The target is a DUF1795 domain-containing protein from a Phycisphaerae bacterium.

Target sequence: MSRTLAALLVCSSGLAAVAGRQSAGRLRFERNGFSIQALEGQPGDAPYTALMMFLPPSKGFAPNVNVVIQPYAGTIDEYAALSKKQFVAGKFKLIREAKVGKVGVLFEYSGRLQGRQLRWYARAILRGDKVYLVTATATKDQWAGVSGKLKACVDSFEIGKGEAPAAPASK

Starting nanobody, numbered sequentially along the chain: EVQLVESGGGQVETGGSLRLSCQASGSDSLIIWEAWFRQRPGKEREFVATILLPMFMPTYGSSVKGRFTISRDNAKSTVYLQMNSLKPEDTAVYYCYAVEGLRRSWGQGTQVTVSS

Structure prediction before any mutation:
């Protein structure tokens, strides 16, 4: 018996604008009964939040998945090594690390941030001069109930066919 | 709503160093990432550096890469910008910026002046 899930899809102002001659496609939210033309943008040097998606909140926190696009010129191995240094510095517990193809990494980790005990499941995928970071977040108490849906969402992320990836050089 | 307070601006000669601080307080939800932006005289606000929470590699604007370093002390909820090898073109008001869920917050800014 499927549970009714009130998934709230939110298009933020940081919605991923696909650069180039491909006009922005139509974003369809059929479960919610609407569609909207994607907002074209010219991303600068700053990272931006391309997408935020929320599950229903409990105790003041809504489990969520976000997609952040970050300019980046290194290798995925360097990215992973630096991320792990940050986990140590932030006193976060790395639960799992795995490679995702040739240019991606998966992290599952936990820790206390801003007064909450949290769990994260994230994939970072390098394409060209950018990293796509897809991060699921929930509280420790929520995780058992939502992690299946959150992980499935994160794991479904794909690089689009209209943007042919360029593998970064080693080093 | 998060409150951001910058400090550490000032006047320094070309080639010198400054360290900016930005303390965050009063957050109602999870900060996703924090950044420094600057506004040079007569220019629009431009990206300087960012650090995503809870963590991966910081990102820098091309004009500051190799000279500036962003870091964070999570226990103090404070972001730092170490600025080395400063040039006159780094003269600007530097703004702390945070993304907290769907909210975006700016600090009041701190002036950095680099003299010849």
């Amino acid at each position: 018996m499927s549970r009714t899930l009130a998934a709230l899809l939110v298009c933020s102002s940081g919605l991923a604008a696909v650069a180039g001659r491909q006009s922005a496609g139509r974003l369809r939210f059929e479960r919610n009964g609407f569609s909207i033309q994607a907002l074209e943008g010219q991303p600068g040097d700053a990272p931006y939040t391309a997408l935020m998606m929320f599950l229903p909140p409990s105790k003041g926190f809504a489990p969520n998945v976000n997609v952040v696009i970050q300019p980046y010129a290194g290798t995925i191995d360097e990215y992973a090594a630096l991320s792990k240094k940050q986990f140590v510095a932030g006193k976060f517990k790395l639960i799992r690390e795995a490679k995702v193809g040739k240019v991606g990494v998966l992290f599952e980790y936990s820790g206390r941030l801003q007064g909450r005990q949290l769990r994260w499941y994230a994939r970072a995928i390098l394409r060209g001069d950018k990293v796509y970071l897809v991060t699921a977040t929930a509280t420790k108490d929520q995780w058992a109930g939502v992690s299946g849906k959150l992980k499935a969402c994160v794991d479904s992320f794909e690089i689009g066919k209209g943007e042919a990836p360029a593998a970064p050089a080693s080093k | 709503e998060v409150q951001l307070v910058e400090s550490g601006g000032g006047q320094v000669e070309t080639g010198g160093s400054l360290r900016l601080s930005c303390q965050a307080s009063g957050s109602d939800s999870l900060i996703i990432w924090e950044a420094w932006f600057r506004q040079r005289p007569g220019k629009e606000r431009e990206f300087v550096a960012t650090i995503l929470l809870p963590m991966f590699m910081p990102t820098y604007g091309s004009s500051v890469k190799g000279r500036f370093t962003i870091s964070r002390d999570n226990a103090k909820s404070t972001v730092y910008l170490q600025m080395n090898s400063l040039k006159p073109e780094d003269t600007a008001v530097y703004y702390c910026y945070a993304v907290e869920g769907l909210r975006r917050s700016w600090g009041q800014g701190t002036q950095v002046t680099v003299s010849s």

Every structure and outcome here reflects how a prediction model sees the interface, and none is a laboratory measurement.

The first candidate is T59A, in CDR2 of the binder. The threonine rests against target Q70 and P71, hydrogen bonding to Q70 and to the backbone of P71. The predicted effect is about neutral, so the starting design remains the parent. Alanine only grazes those two residues, and the backbone hydrogen bond from binder M57 to target Q70 also disappears. These polar contacts apparently contribute little in the starting design.

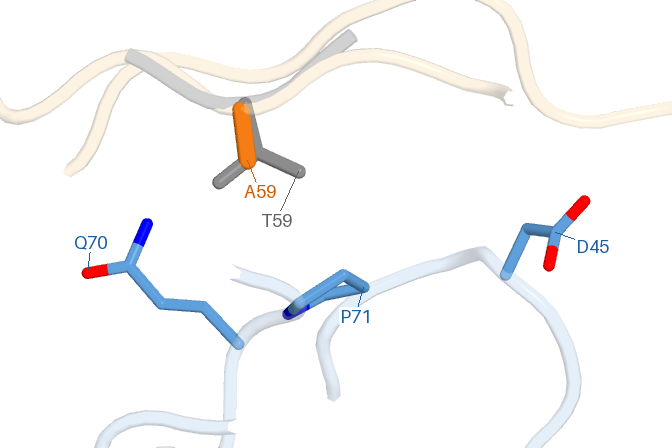
T59A with target D45, Q70 and P71, showing the old side chain in gray, the new one in orange and target residues in blue. In every panel, a dashed line is a polar contact in that particular model; the text counts only contacts that most of the models share.

S29L/W33I changes two positions in CDR1. S29 makes a backbone hydrogen bond to target Q114, while W33 lies against target P47 and hydrogen bonds to T49. The pair comes out ahead in the prediction and becomes the parent. L29 keeps the backbone bond, and I33 gives up target T49 but touches both P47 and Y48. A compact aliphatic side chain may fit the start of this strand better than an indole, though the gain cannot be assigned to either mutation alone.

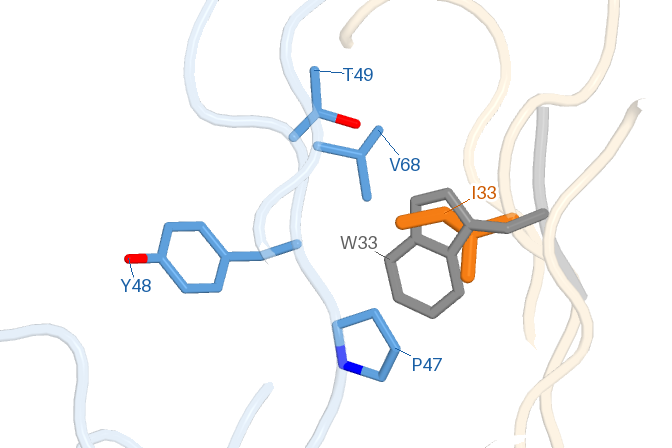
W33I beside target P47, Y48, T49 and V68.

Next comes I31S/T50L. In CDR1, I31 leans on target Q114 and makes a backbone hydrogen bond to it, and in CDR2, T50 touches target P47. This candidate is far less likely to bind, by the model, and is dropped. The nanobody no longer has a reliable placement, so there are no new contacts to read. Serine might leave CDR1 poorly supported, or leucine might crowd the target proline.

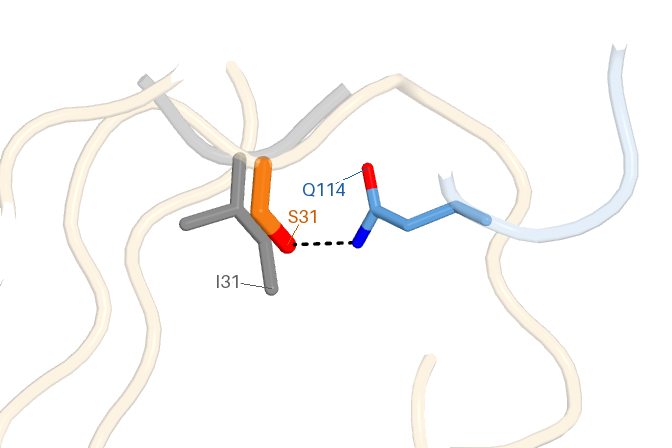
I31S and the target's Q114.

T59F puts an aromatic ring where the parent's threonine touches target P47 and hydrogen bonds to Q70. The mutation is disfavored by the calculation, and threonine stays. Phenylalanine contacts target D45 and P71 instead. Since alanine also loses the hydrogen bond, at no evident cost, the likelier problem is the bulk of the ring or its position beside an acidic loop residue.

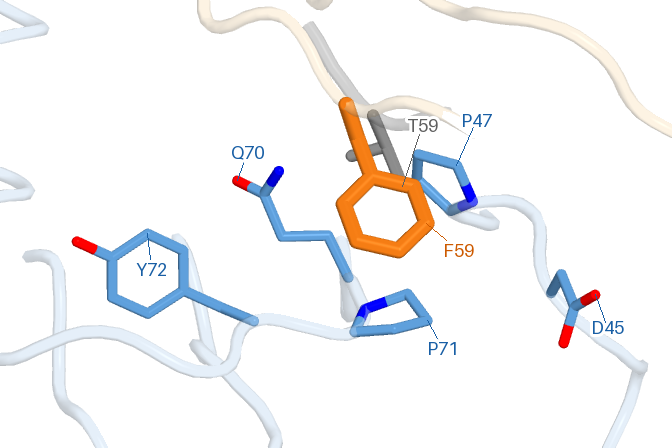
T59F among target D45, P47, Q70, P71 and Y72.

I32K introduces a positive charge into CDR1, replacing an isoleucine that sits against target T49 in this parent. It is predicted to diminish binding sharply and is not kept. The model cannot settle on a bound arrangement. A plausible reading is that this side chain lies against the target's strands, where a lysine would have to shed water with little to compensate its charge.

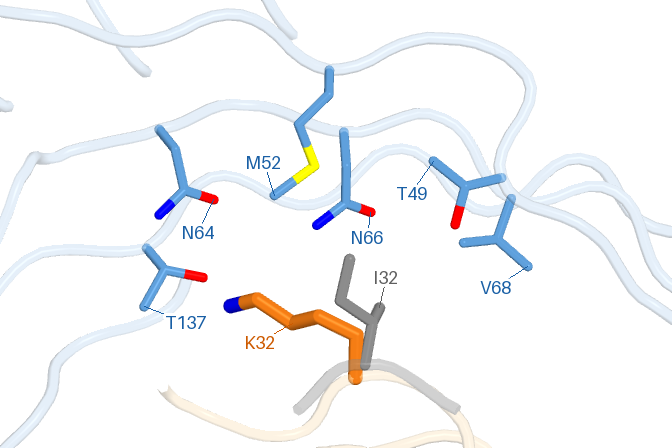
I32K with target T49, M52, N64, N66, V68 and T137.

I33V/L102F shortens one hydrophobic side chain and enlarges another. Binder I33 contacts target P47 and Y48, and L102, in CDR3, contacts target M52. The candidate comes out behind in the prediction, leaving the parent unchanged. Valine has no persistent partner, and phenylalanine trades target M52 for L9, near the target's N terminus. Both positions lose their previous packing, and either loss could account for the decline.

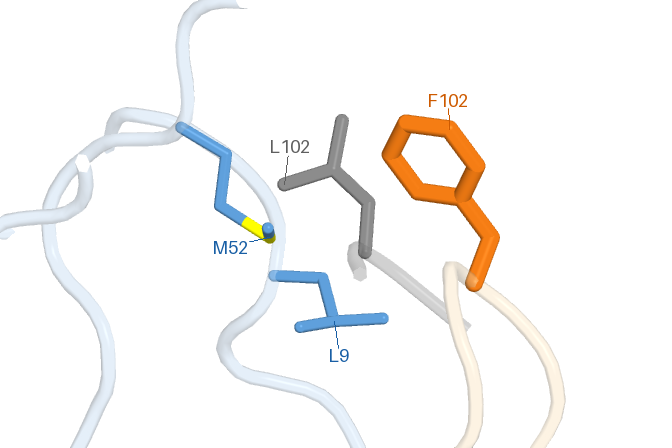
L102F with the target's L9 and M52.

P58H/T59S alters neighbors in CDR2. P58 only brushes target Q70 and Q86, while T59 touches target P47 and hydrogen bonds to Q70. The predicted effect is negative, and neither mutation is retained. Histidine makes just a glancing contact with target Q86, and serine holds on to nothing consistently. Given the earlier tolerance of T59A, losing the proline's restraint on the backbone is a reasonable suspect, but P58H is not tested alone.

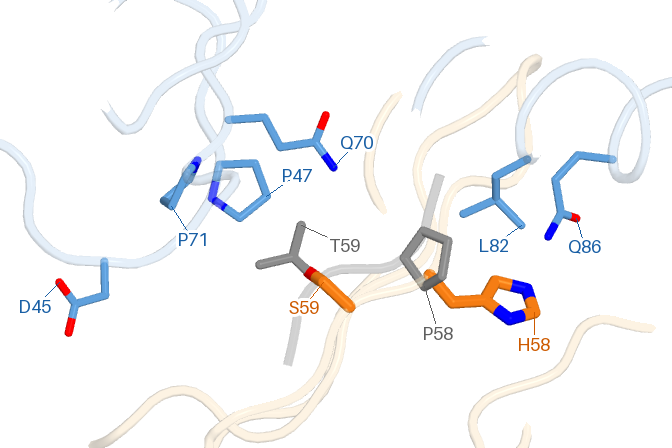
P58H/T59S with target D45, P47, Q70, P71, L82 and Q86.

In I31N/T59H, asparagine replaces the isoleucine that meets target Q114 through both packing and a backbone hydrogen bond, and histidine replaces the threonine beside target P47 and Q70. The calculation strongly disfavors the pair, so the parent stands. No trustworthy complex emerges. Both candidates with a polar residue at binder position 31 fare very badly, which suggests a need for hydrophobic character there. Each carries a second mutation, however, and a ring at position 59 has already proved costly.

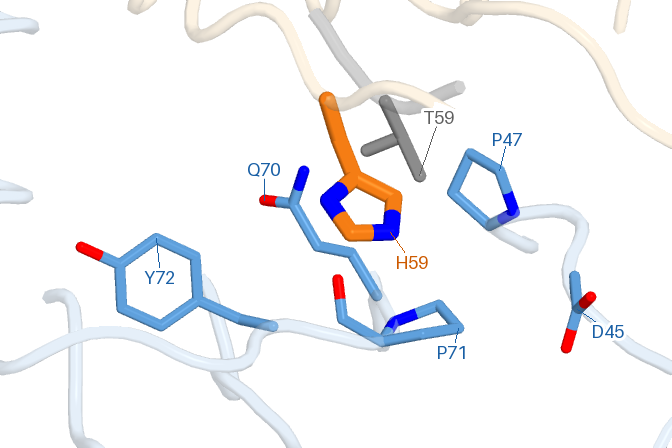
T59H near target D45, P47, Q70, P71 and Y72.

I33M/P54L involves both CDR1 and CDR2. I33 lies on target P47 and Y48, and P54 nestles among the target aromatics F92, Y109 and W120. By the model, this candidate is much less likely to bind, and it is set aside. Its position on the target is too uncertain to describe. Proline stacks well on aromatic faces and also fixes the shape of a loop, so leucine may spoil both roles, although the methionine could share the blame.

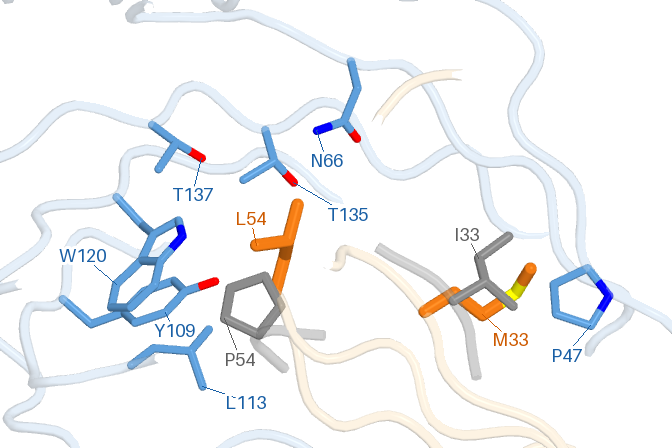
I33M/P54L with target residues including P47, Y109, W120 and T135.

F56M exchanges a rigid ring in CDR2 for a flexible thioether. The phenylalanine contacts target Q86, G90 and F92 and makes a backbone hydrogen bond to Q86. The mutation is predicted to boost binding greatly and is carried forward in the new parent. Methionine keeps the backbone bond and lies along the target helix at Q86, A89 and G90, letting go of F92. Nearby, binder P54 gains target T135, while binder M57 loses its packing on target Q70. The slimmer side chain probably follows the helix surface more easily and lets the loop settle.

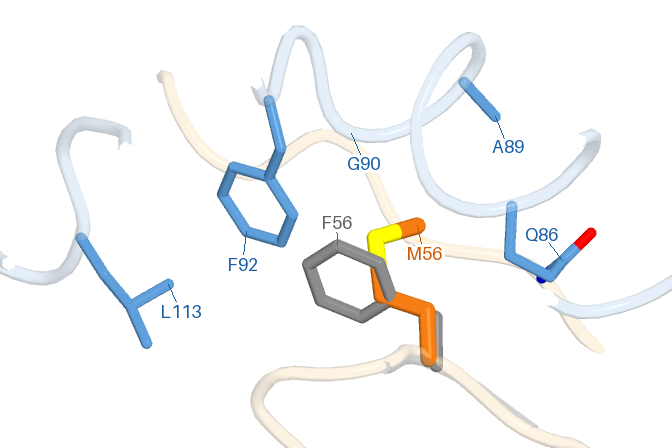
F56M alongside target Q86, A89, G90, F92 and L113.

L29K places a charge at a CDR1 position whose only contact is a backbone hydrogen bond to target Q114. The candidate comes out about level in the prediction, and the parent keeps leucine. Lysine preserves the bond, while elsewhere binder L30 picks up target T137 and binder P54 loses target T135. The side chain at position 29 probably faces solvent, which hints that W33I matters more than S29L in the earlier pair.

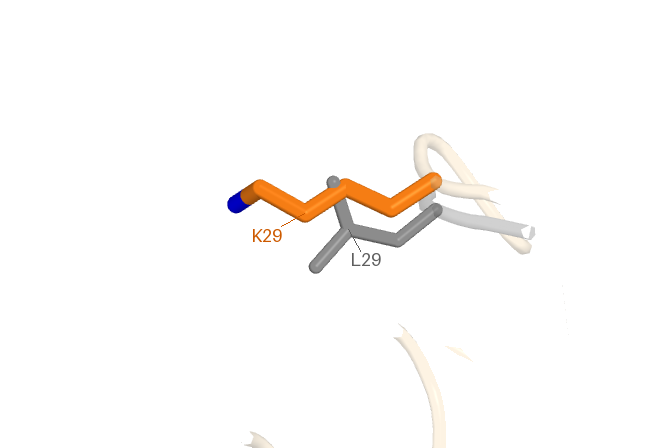
L29K, with no target residue close enough to be drawn.

V99E brings an acidic residue into CDR3, where the valine has no lasting contact with the target. It is favored by the calculation and joins the parent. Glutamate hydrogen bonds to target T49, the partner once used by binder W33, although binder T59 loses a contact with target P71. The likely benefit is that a longer, polar side chain reaches a hydroxyl that valine cannot use.

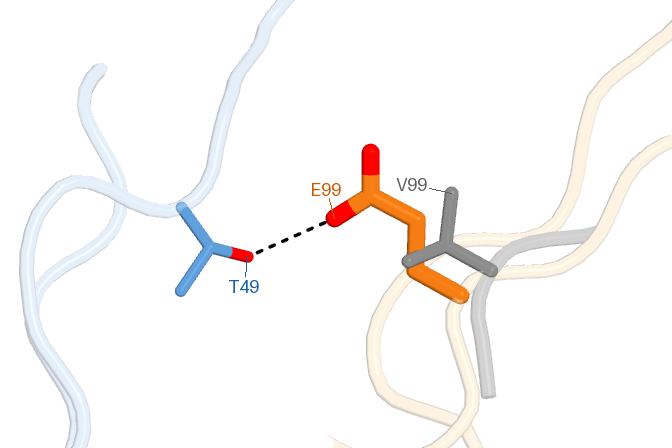
V99E and the target's T49.

L52F enlarges a CDR2 leucine that lies against target P47, V68 and Q70. The predicted effect is strongly negative, and leucine is retained. Phenylalanine still touches target Q70 and reaches L133, but it loses P47 and V68. The residue remains hydrophobic, so the trouble seems to be shape, with a flat ring fitting poorly where a branched side chain sits well.

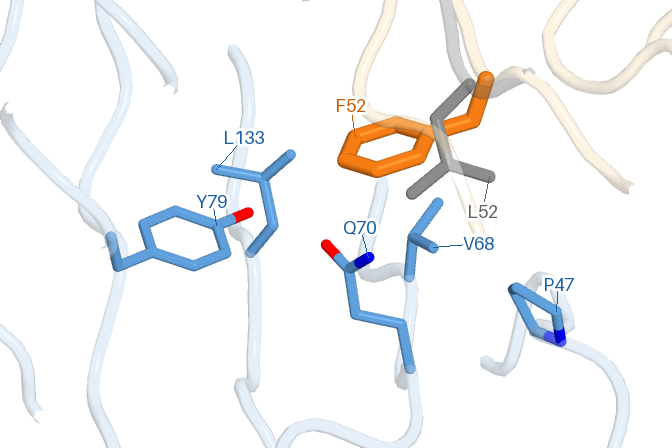
L52F among target P47, V68, Q70, Y79 and L133.

L52Y offers a ring with a hydroxyl in place of the same leucine, again facing target P47, V68 and Q70. It comes out far behind the parent in the prediction and is discarded. Tyrosine keeps all those partners and adds target L133, while binder M56 slips off target A89. The contacts alone do not explain so large a decline. The extra volume may strain the fit of CDR2 against the target.

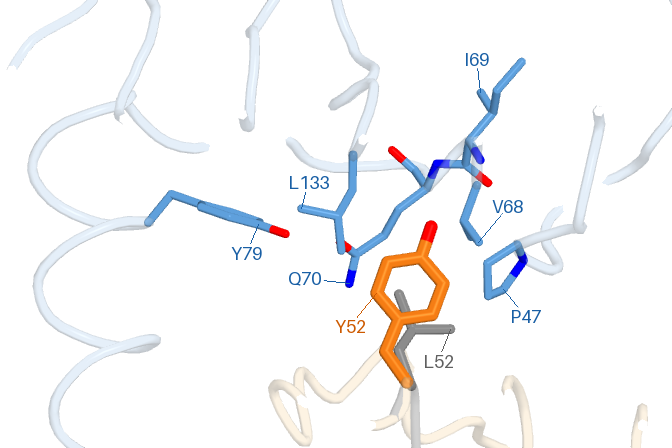
L52Y with target P47, V68, I69, Q70, Y79 and L133.

G101L adds a side chain to a CDR3 glycine that only skims target M52. This is predicted to diminish binding substantially, so glycine stays. Leucine reaches target F54, but binder I33 loses its contact with target Y48. The loop may need a backbone conformation that comes easily only to glycine, or the added bulk may shift the neighboring CDR1.

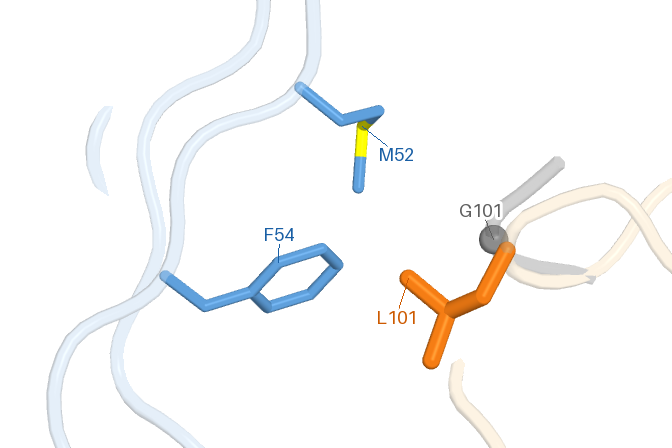
G101L beside the target's M52 and F54.

M57H changes the CDR2 residue that lies along a target helix at Y79, L82 and S83. The calculation has no real preference, and the parent keeps methionine. Histidine covers the same residues and adds a hydrogen bond to target S83, while binder M55 gains target Y79 and loses F107. The new bond may simply repay the cost of taking a more polar group out of water.

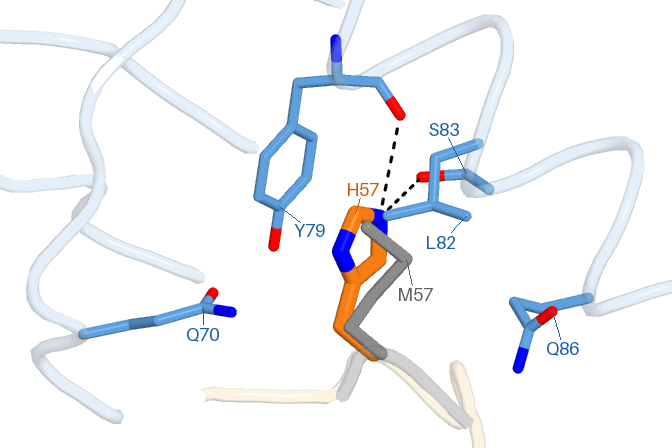
M57H with target Q70, Y79, L82, S83 and Q86.

M57T tries a short, branched residue in place of that methionine on target Y79, L82 and S83. By the model it is about as likely to bind as the parent, and it is not adopted. Threonine preserves the helix contacts, hydrogen bonds to target Q70 and Y79, and adds a backbone bond to Q70. Meanwhile binder M55 loses target Y109, and binder M56 loses target A89. Polar gains here seem to be offset by looser packing next door.

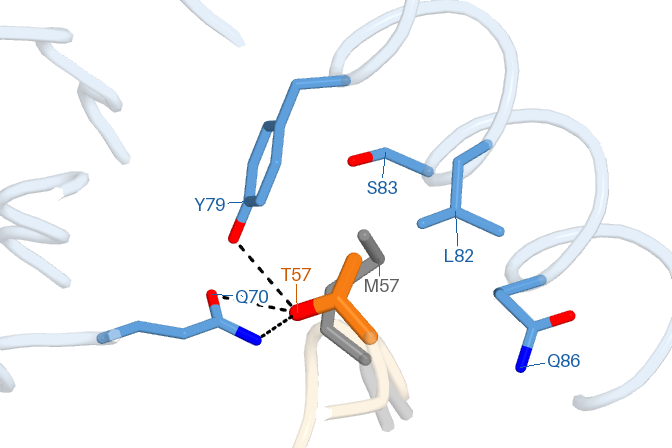
M57T near target Q70, Y79, L82, S83 and Q86.

L52K substitutes a long, charged side chain for the leucine on target P47, V68 and Q70. It is heavily disfavored by the calculation and is not carried forward. Lysine touches target V68 and L133 but leaves P47 and Q70, and binder M56 loses its backbone hydrogen bond to target Q86. Burying a charge there is probably costly. Like both aromatic replacements, lysine also extends to target L133, so all three may simply be too long for the site.

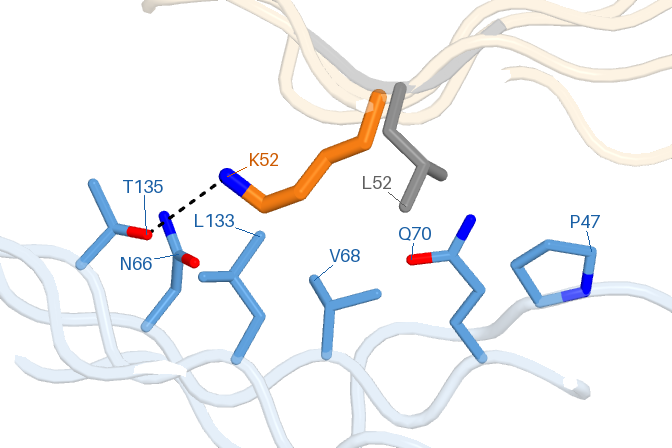
L52K among target P47, N66, V68, Q70, L133 and T135.

The best design overall is S29L/W33I/F56M/V99E, which comes out far ahead of the start in the prediction and has a confidently modelled interface.

Its sequence is: EVQLVESGGGQVETGGSLRLSCQASGSDLLIIIEAWFRQRPGKEREFVATILLPMMMPTYGSSVKGRFTISRDNAKSTVYLQMNSLKPEDTAVYYCYAEEGLRRSWGQGTQVTVSS

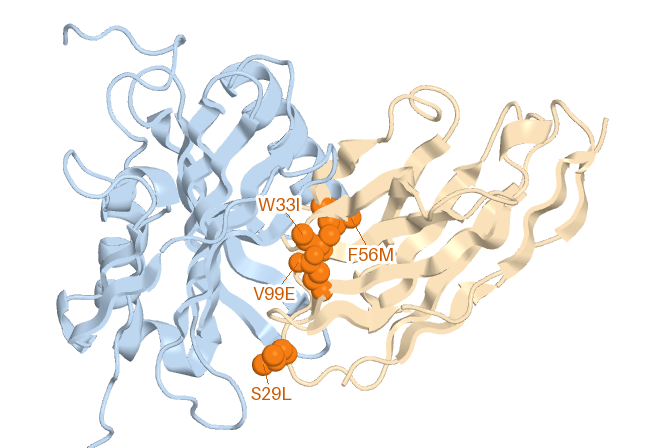
The whole final complex, with the target in pale blue, the binder in pale orange and the side chains of S29L/W33I/F56M/V99E as orange spheres.

Against this target, the predictions favor a closely fitted, largely hydrophobic CDR2. Binder L52 covers target P47, V68 and Q70, and is much preferred to aromatic residues or lysine. Binder P54 sits among target F92, Y109 and W120, and binder M55, never mutated here, reaches target F87, F107, Y109 and L133. At binder position 56, a flexible methionine along the target helix gives the largest predicted gain. Position 57 accepts methionine, histidine or threonine, and position 59 appears to tolerate a small residue better than a ring.

In CDR1, the favored design holds target Q114 through a hydrogen bond from S27 and backbone bonds from positions 29 and 31, with little preference between leucine and lysine at 29. It keeps isoleucine at 31, 32 and 33, though the evidence for 31 and 33 comes only from paired mutations. In CDR3, the predictions favor a glutamate at 99 that reaches target T49, glycine at 101 and, less certainly, leucine at 102 against target M52. They argue against lysine at binder positions 32 and 52 and against added bulk at 52, 59 and 101. An extra contact or hydrogen bond does not by itself improve predicted binding, so each is best weighed against what the neighboring residues lose.